Engineer: The target is pyridoxamine 5'-phosphate oxidase from Methanospirillum: MTQITEFFKPGTTVNIATIDDGLPRVRPFQFQFESDGKLFFCTAKTKDVYNQLTKNPAIEFVATSPEYVTMRVSGKVTFTDDKNLKEKILSGNELIKTIYQTSDNPVFTLFYLDHGSVKISTMTGEPDKYLTF

The starting antibody Fv, with heavy (H:) and light (L:) chains each numbered sequentially, is: VH: DVQLQESGPSLVKPSQTLSLTCSVTGDSITTNAWSWIRKFPGNRLEYMGYVLSSGSTYYNPSLKSRISITRDTSKNQYYLDLNSVTTEDTATYYCANAALSYWGQGTLVTVSA VL: DIVLTQSPATLSVTPGNSVSLSCRASQSEDSLIHWYQQKSHESPRLLIKYDELLDSGIPSRFRGRGRGTRFRLSINSVETEDFGMYFCQQVGSRSYTFGGGTKLEIK

Folding the sequences together gives this model.
Amino acid sequence: MTQITEFFKPGTTVNIATIDDGLPRVRPFQFQFESDGKLFFCTAKTKDVYNQLTKNPAIEFVATSPEYVTMRVSGKVTFTDDKNLKEKILSGNELIKTIYQTSDNPVFTLFYLDHGSVKISTMTGEPDKYLTF
Amino acid sequence: DVQLQESGPSLVKPSQTLSLTCSVTGDSITTNAWSWIRKFPGNRLEYMGYVLSSGSTYYNPSLKSRISITRDTSKNQYYLDLNSVTTEDTATYYCANAALSYWGQGTLVTVSA
Amino acid sequence: DIVLTQSPATLSVTPGNSVSLSCRASQSEDSLIHWYQQKSHESPRLLIKYDELLDSGIPSRFRGRGRGTRFRLSINSVETEDFGMYFCQQVGSRSYTFGGGTKLEIK
Repeated sequence: MTQITEFFKPGTTVNIATIDDGLPRVRPFQFQFESDGKLFFCTAKTKDVYNQLTKNPAIEFVATSPEYVTMRVSGKVTFTDDKNLKEKILSGNELIKTIYQTSDNPVFTLFYLDHGSVKISTMTGEPDKYLTF
Repeated sequence: DVQLQESGPSLVKPSQTLSLTCSVTGDSITTNAWSWIRKFPGNRLEYMGYVLSSGSTYYNPSLKSRISITRDTSKNQYYLDLNSVTTEDTATYYCANAALSYWGQGTLVTVSA
Repeated sequence: DIVLTQSPATLSVTPGNSVSLSCRASQSEDSLIHWYQQKSHESPRLLIKYDELLDSGIPSRFRGRGRGTRFRLSINSVETEDFGMYFCQQVGSRSYTFGGGTKLEIK
């Protein structure tokens, strides 16, 4: 987890792939924070990605650092509406707060990975590194 | 409850800066985000920008670098400055909270020689 | 940049009938759409937020629906106070774009 959180700072944009009846879909998400070994993101229950993930929770996402270190993460997500976690996002992210306003917003929801596979690649000629969490 | 009131000139000459004030009551300007919106003749709305509780701003790219939104926390006011106006900036200007659930009454600003 | 296209530009209706107003986003993305009503000489009023959630105090005859790039505002049994302009707005991608509006007028 330390290598993951050193790479994924709050606010890092990643492109998350989801499955839509067998077809791939991809869009950017902003990584919110890590808590208790979980990697958190947020969305609205009215978005297509919410329906896709509730039908098939498998995801993969990738980000590349300015130093051309690429981290690819895969796993299955779980949704949560925990008020304290929603408040943590709103207090730490003014843009998300502008959109959703309060933790009581019924369409505002979080999803997280609590375990998964990680592939780390560099442009240094070193072999790829593989982790799990 | 939150109330917003626009104030400023109703007539501005081309090439000048349009400056408006929004006075906010019922909420602190530093704990929420606040917006400016305008409505052109012909009923088209344009979102102009906002200022966050941190003081950070967002500006509509269509306004390029002509717009500035600032605050005076001691007066519980925030401001719109729109530089280098033309007759195409003639509109009714509204201030509103970022959620756009509370709006001022609007003030018509005419840009004319 | 996202363009929201509202259709029709003008909609004439007899009170008591139902209508549906369309808002289409120019790009395929996950948009959150708010809907506003503006009557003559009034400020805009928030009706629907986050595609389908009624704002406080809004009558249940208003209903928002949509997914992807296609969104609708329905008014069941239009009342005389419902005439005016209706705007959709996209939120959440730093592009706080309004649609061009639909004028709802008495037939």

Analyst: All structures and binding changes here are computed predictions, not lab measurements.

Engineer: Is predicted binding better after L:S31L, or not?

Analyst: Not better; about unchanged. In CDR-L1, serine has no steady contact, and leucine only grazes target Lys47. L:Tyr50 loses a hydrogen bond to the target's Tyr100 backbone. The starting design remains the current lead.

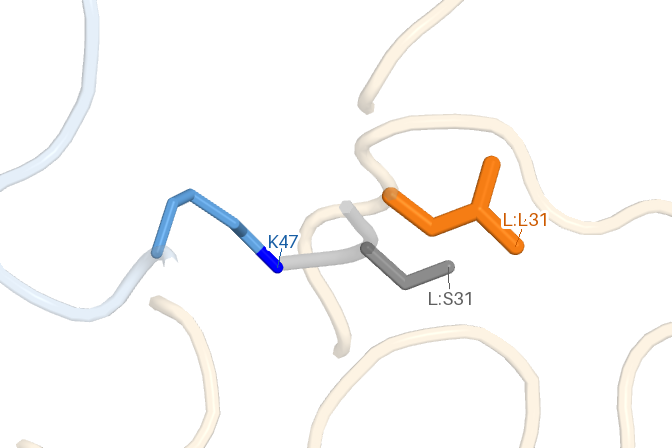
L:S31L beside Lys47, with the old side chain gray, the new one orange and target residues blue. Throughout, dashed lines are the polar contacts of just the one model drawn; the text goes by what most predictions agree on, which may be fewer bonds.

Engineer: Judge H:Y50E, L:L32A and L:Y96Q together: does predicted binding drop?

Analyst: Yes, steeply, leaving no reliable pose. Originally, L:Leu32 packs against target Lys47 and Tyr100, while the tyrosines brush the helical Leu95, Thr98 and Ile99. All three replacements remove hydrophobic surface, but this trial cannot apportion blame.

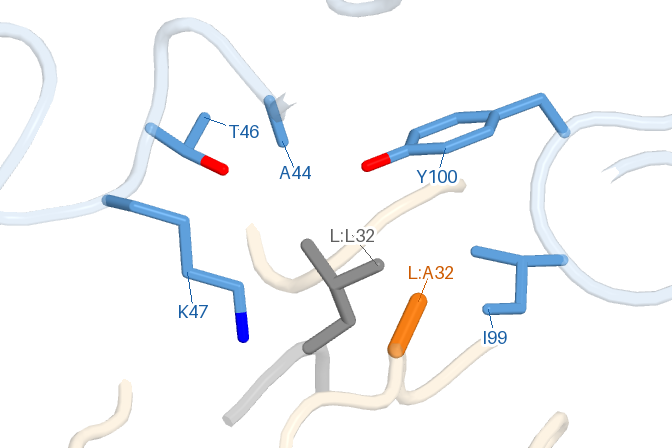
L:L32A near target Ala44, Lys47 and Tyr100.

Engineer: Is the variant with H:L100M, L:G92D and L:R94Y predicted to outperform the current lead?

Analyst: Yes, and it becomes the current lead. In CDR-L3, L:Tyr94 reaches target Thr13 lightly where arginine had no steady contact, and L:Asp92 grazes Ile99 as glycine did. Neither residue at H:100 holds a contact. Elsewhere, H:Ser53 gains a backbone hydrogen bond to target Glu94, H:Ala98 packs against Thr98, and L:Glu29 forms a salt bridge with Arg27. The gain may be indirect, with no single replacement clearly responsible.

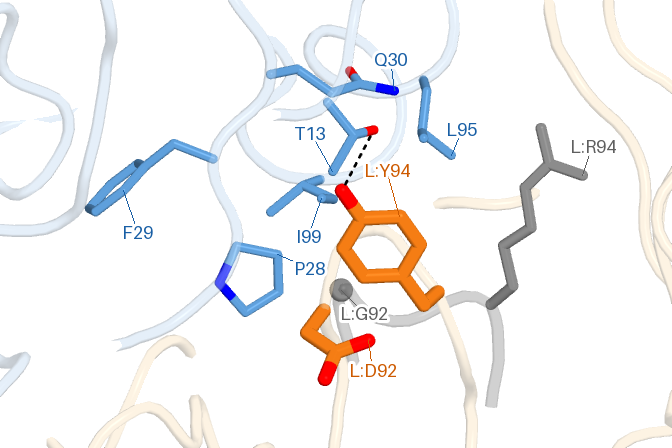
L:R94Y and L:G92D near target Thr13, Leu95 and Ile99.

Engineer: Does H:Y50V improve predicted binding?

Analyst: No, it is about level and is not kept. Valine gives up this CDR-H2 tyrosine's faint contact with target Leu95, so the ring seems dispensable here.

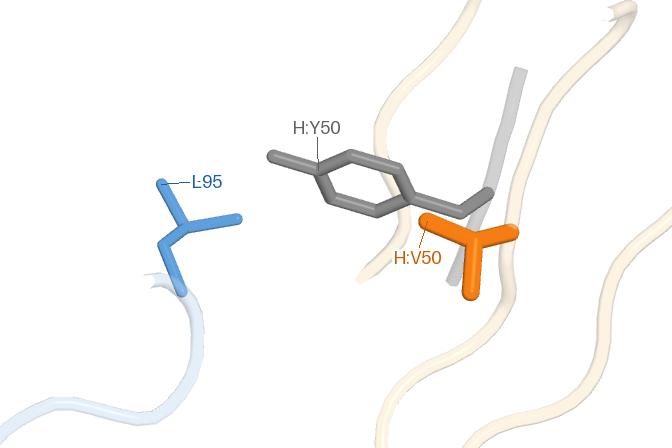
H:Y50V beside target Leu95.

Engineer: Judge L:L32A alone: does predicted binding drop?

Analyst: Yes, drastically, and no dependable pose remains. In the current lead, leucine nestles against target Ala44, Lys47 and Tyr100. Alanine is probably too short to fill that space. This replacement could by itself explain the earlier collapse.

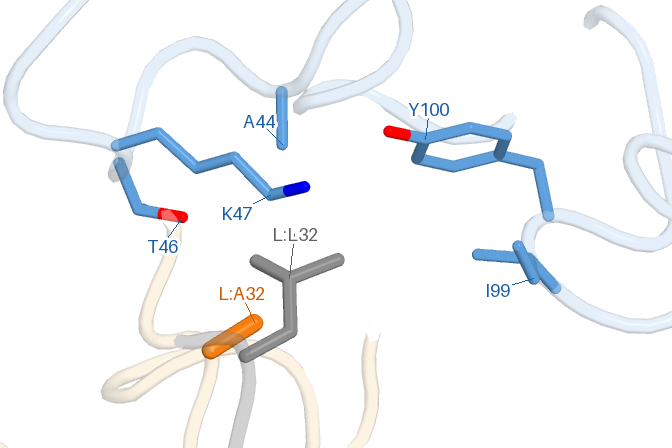
L:L32A among target Ala44, Lys47 and Tyr100.

Engineer: Should L:S31D, L:L32Y and L:Y94G together outperform the current lead?

Analyst: No, they are predicted to underperform badly, with no trustworthy pose. L:Ser31 and L:Tyr94 only skim target Lys47 and Thr13, so suspicion falls on L:32. A rigid tyrosine ring may not fit where leucine does, though that is not isolated.

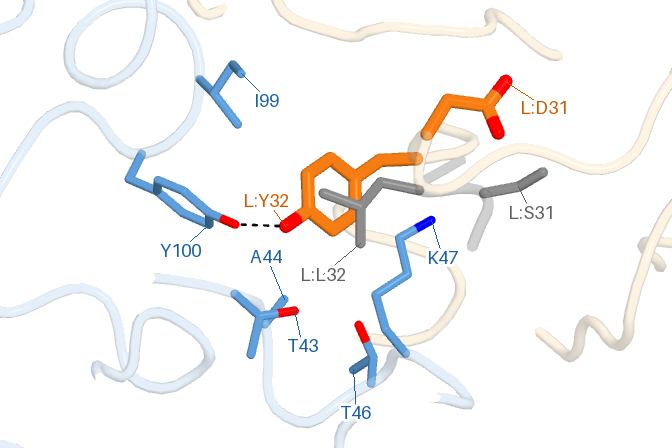
L:L32Y and L:S31D near target Ala44, Lys47 and Tyr100.

Engineer: Is predicted binding better after H:A33K?

Analyst: Not better; much the same. In CDR-H1, lysine packs against target Thr98, which alanine only brushes, and H:Asn32 gains a hydrogen bond to Gln101. However, H:Ala98 loses its Thr98 packing and the salt bridge to target Arg27 goes. These may offset each other, and the current lead stands.

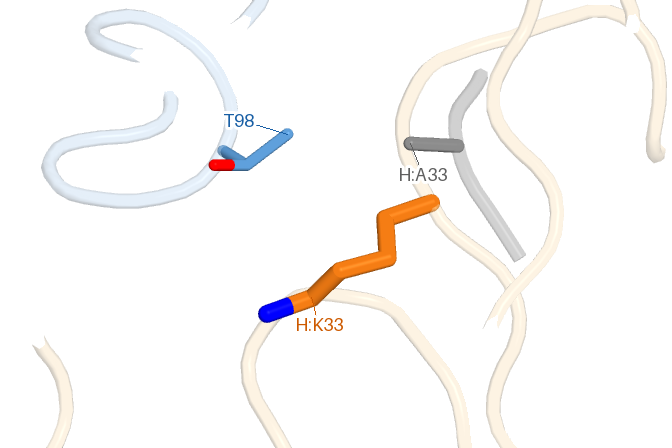
H:A33K beside target Thr98.

Engineer: With H:L52I, H:S53N and L:Y50E, does predicted binding drop?

Analyst: Yes, sharply, and the pose becomes unreliable. Beforehand, H:Leu52 packs against target Glu94 and H:Ser53 hydrogen-bonds to it. L:Tyr50, in CDR-L2, lies against target Ile99, Tyr100, Asn105 and Val107, and hydrogen-bonds to Asn105 and the Ile99 backbone. Glutamate puts a charge where that ring sits, a plausible cause, although the heavy-chain replacements may contribute.

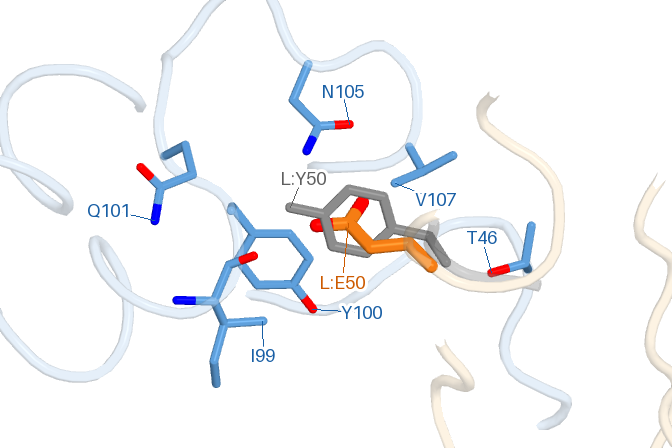
L:Y50E, laid onto the earlier design's pose, near target Ile99, Tyr100, Asn105 and Val107.

Engineer: Does L:Y96R outperform the current lead in the predictions?

Analyst: Yes, and it takes over. This CDR-L3 tyrosine only grazes target Thr98 and Ile99, whereas arginine hydrogen-bonds to Thr98. A long, flexible donor seems to suit that helix better. L:Asp30 also gains a hydrogen bond to the target's Val49 backbone, despite nearing the like-charged Asp48. The Arg27 salt bridge and H:Ser53's backbone bond are lost.

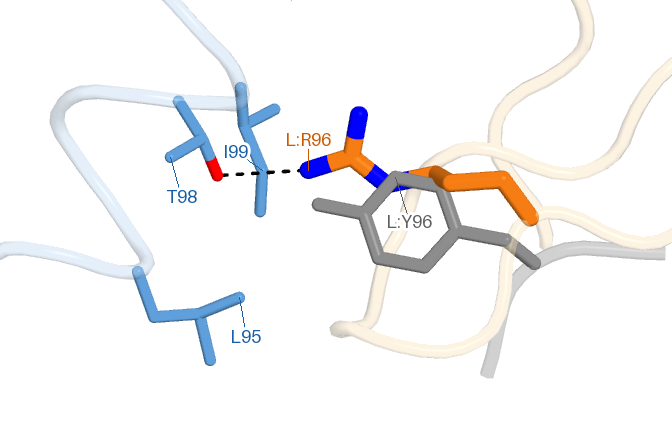
L:Y96R near target Leu95, Thr98 and Ile99.

Engineer: Is predicted binding better after H:S54I, L:S31E, L:D51E and L:Y94F?

Analyst: No, it's worse, so none is kept. H:Ile54 cannot make serine's hydrogen bond to target Glu94, L:Glu31 loses a light touch on Lys47, and L:Phe94 loses tyrosine's packing against Leu95. L:Glu51 gains a hydrogen bond to target Thr46, and H:Ser53 regains its backbone bond, but these apparently do not compensate. No one replacement can be blamed.

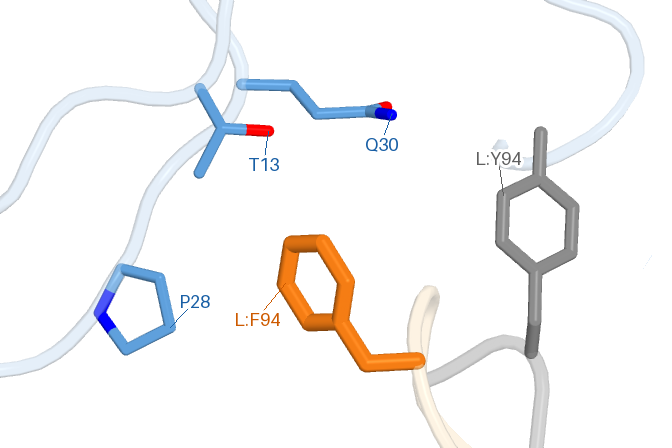
L:Y94F near target Thr13, Pro28 and Gln30, with the old binder laid onto the new pose.

Engineer: Judge H:A98V, L:Y50R, L:D51G and L:D92L: does predicted binding drop?

Analyst: Yes, heavily, with no credible pose. The variant gives up the L:Tyr50 ring, L:Asp51's packing against target Thr46, and the salt bridge that L:Asp92 now makes with Lys47. H:Ala98 only skims target Gln101. Arginine may be a poor substitute for the ring, but the causes are entangled.

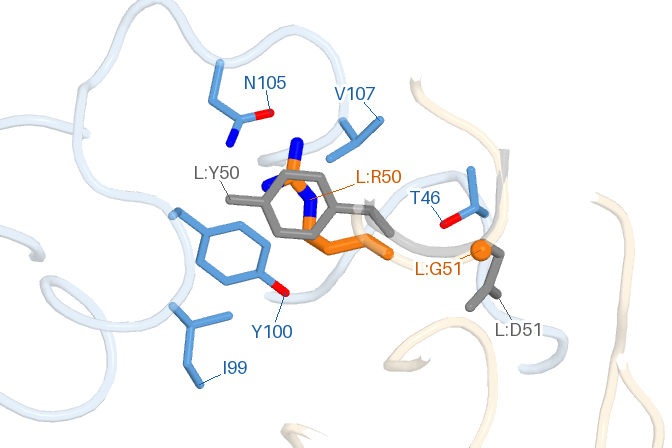
L:Y50R and L:D51G, laid onto the earlier design's pose, near target Thr46, Ile99 and Tyr100.

Engineer: Do H:A98G, L:L32G, L:Y94R and L:R96Y together outperform the current lead?

Analyst: No, predicted binding falls far below it, without a settled pose. Glycine strips away the L:32 side chain, probably reason enough given the alanine result. The reversions also remove residues that contact target Leu95 and Thr98, while H:Ala98 has little contact to lose.

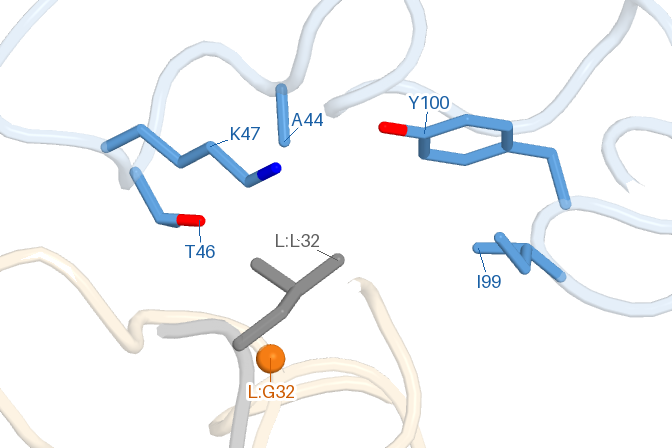
L:L32G among target Ala44, Lys47 and Tyr100.

Engineer: Is predicted binding better after H:S101D, L:D51Q, L:E52I and L:S93L?

Analyst: Better, yes, and this becomes the current lead. In CDR-L3, serine only brushes target Leu95 and Ile99, while L:Leu93 packs against both, plus Gln30 and Ile96. In CDR-L2, L:Gln51 hydrogen-bonds to the target's Thr46 backbone, replacing aspartate's packing, and L:Ile52 adds Val107 to glutamate's Thr46 contact. Framework L:Arg67 also engages the target's Thr46 loop. H:101 has no steady contact either way. Fuller coverage of hydrophobic surface is a likely reason, but the credit stays with the group.

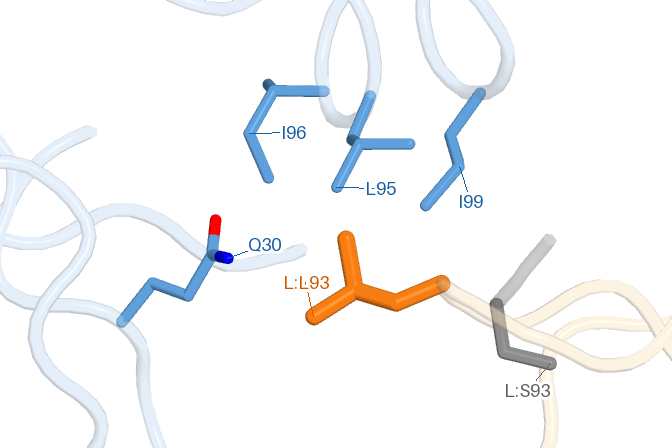
L:S93L among target Gln30, Leu95, Ile96 and Ile99.

Engineer: With H:A33G, does predicted binding drop?

Analyst: No, it holds about steady, and the current lead stays. Glycine loses alanine's slight contact with target Thr98. Since lysine also makes little difference, this position appears tolerant.

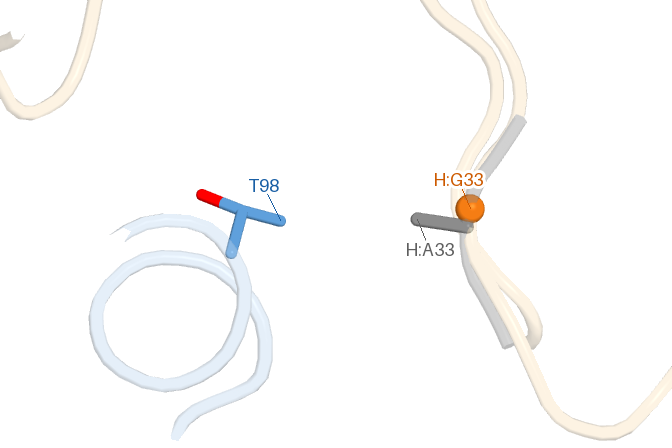
H:A33G beside target Thr98.

Engineer: Is H:S54A predicted to outperform the current lead?

Analyst: No, they perform alike, so serine stays. Its hydrogen bonds to target Glu94 give way to a glancing contact, yet seem to be worth little. That weakens the case for blaming their loss in the H:S54I trial.

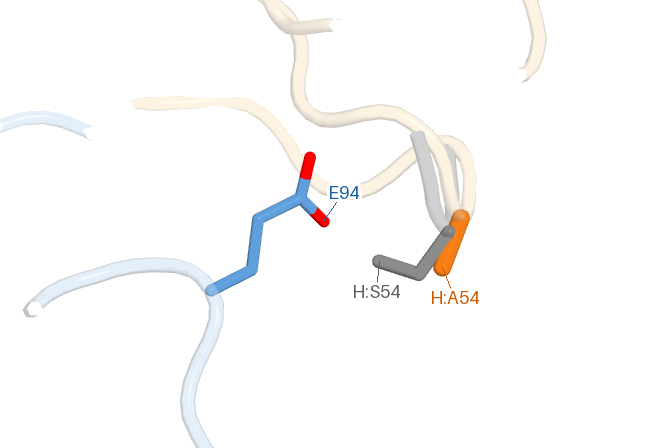
H:S54A beside target Glu94.

Engineer: Is predicted binding better after H:A98V, L:L53F and L:Y94E?

Analyst: Not better; roughly unchanged, and none is kept. H:Val98 packs against target Thr98 more fully than alanine, and L:Phe53 covers Pro106 and Val107 as leucine does. L:Glu94 loses tyrosine's Leu95 packing, H:Tyr50 also leaves Leu95, and L:Ile52 leaves Val107. These changes may balance, or simply matter little.

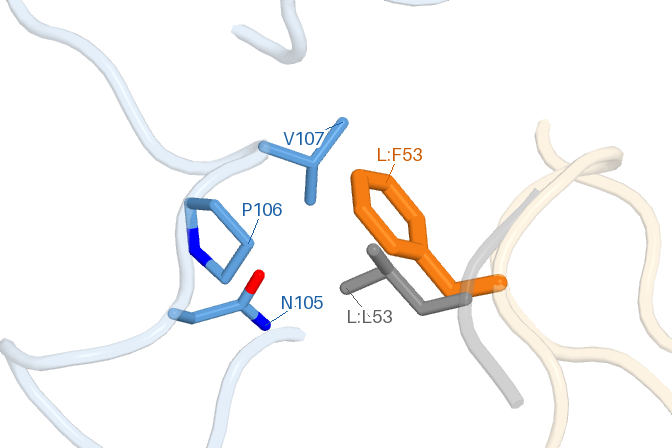
L:L53F near target Asn105, Pro106 and Val107.

Engineer: Which design is best overall?

Analyst: The current lead, with a confident modelled interface and far better predicted binding than the start. It carries H:L100M, H:S101D, L:D51Q, L:E52I, L:G92D, L:S93L, L:R94Y and L:Y96R: VH: DVQLQESGPSLVKPSQTLSLTCSVTGDSITTNAWSWIRKFPGNRLEYMGYVLSSGSTYYNPSLKSRISITRDTSKNQYYLDLNSVTTEDTATYYCANAAMDYWGQGTLVTVSA VL: DIVLTQSPATLSVTPGNSVSLSCRASQSEDSLIHWYQQKSHESPRLLIKYQILLDSGIPSRFRGRGRGTRFRLSINSVETEDFGMYFCQQVDLYSRTFGGGTKLEIK

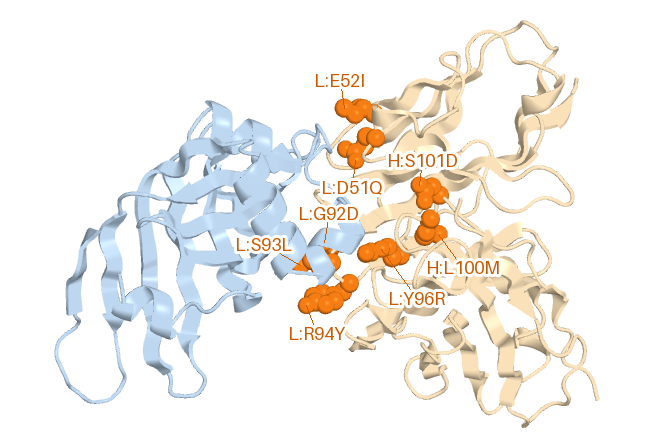
The final complex, with the target pale blue, the binder pale orange and side chains differing from the start as orange spheres.

Engineer: What does this target want from a binder?

Analyst: The predictions favor an interface carried mainly by the light chain. The clearest single-replacement evidence supports leucine at L:32, against target Ala44, Lys47 and Tyr100, and arginine at L:96, hydrogen-bonding to Thr98.

Combined trials support tyrosine at L:50, for both packing and hydrogen bonds around target Ile99 and Asn105. They also favor aliphatic side chains at L:93, against the target's Leu95 patch, and L:52, against Val107, with a neutral hydrogen-bonding residue at L:51 facing the Thr46 backbone. H:33, H:50 and H:54 tolerate smaller side chains.

The predictions argue against shrinking L:32 and, less certainly, against putting an aromatic ring there or a charge at L:50. An added contact at the rim, as at L:31 or H:33, brings no predicted gain by itself.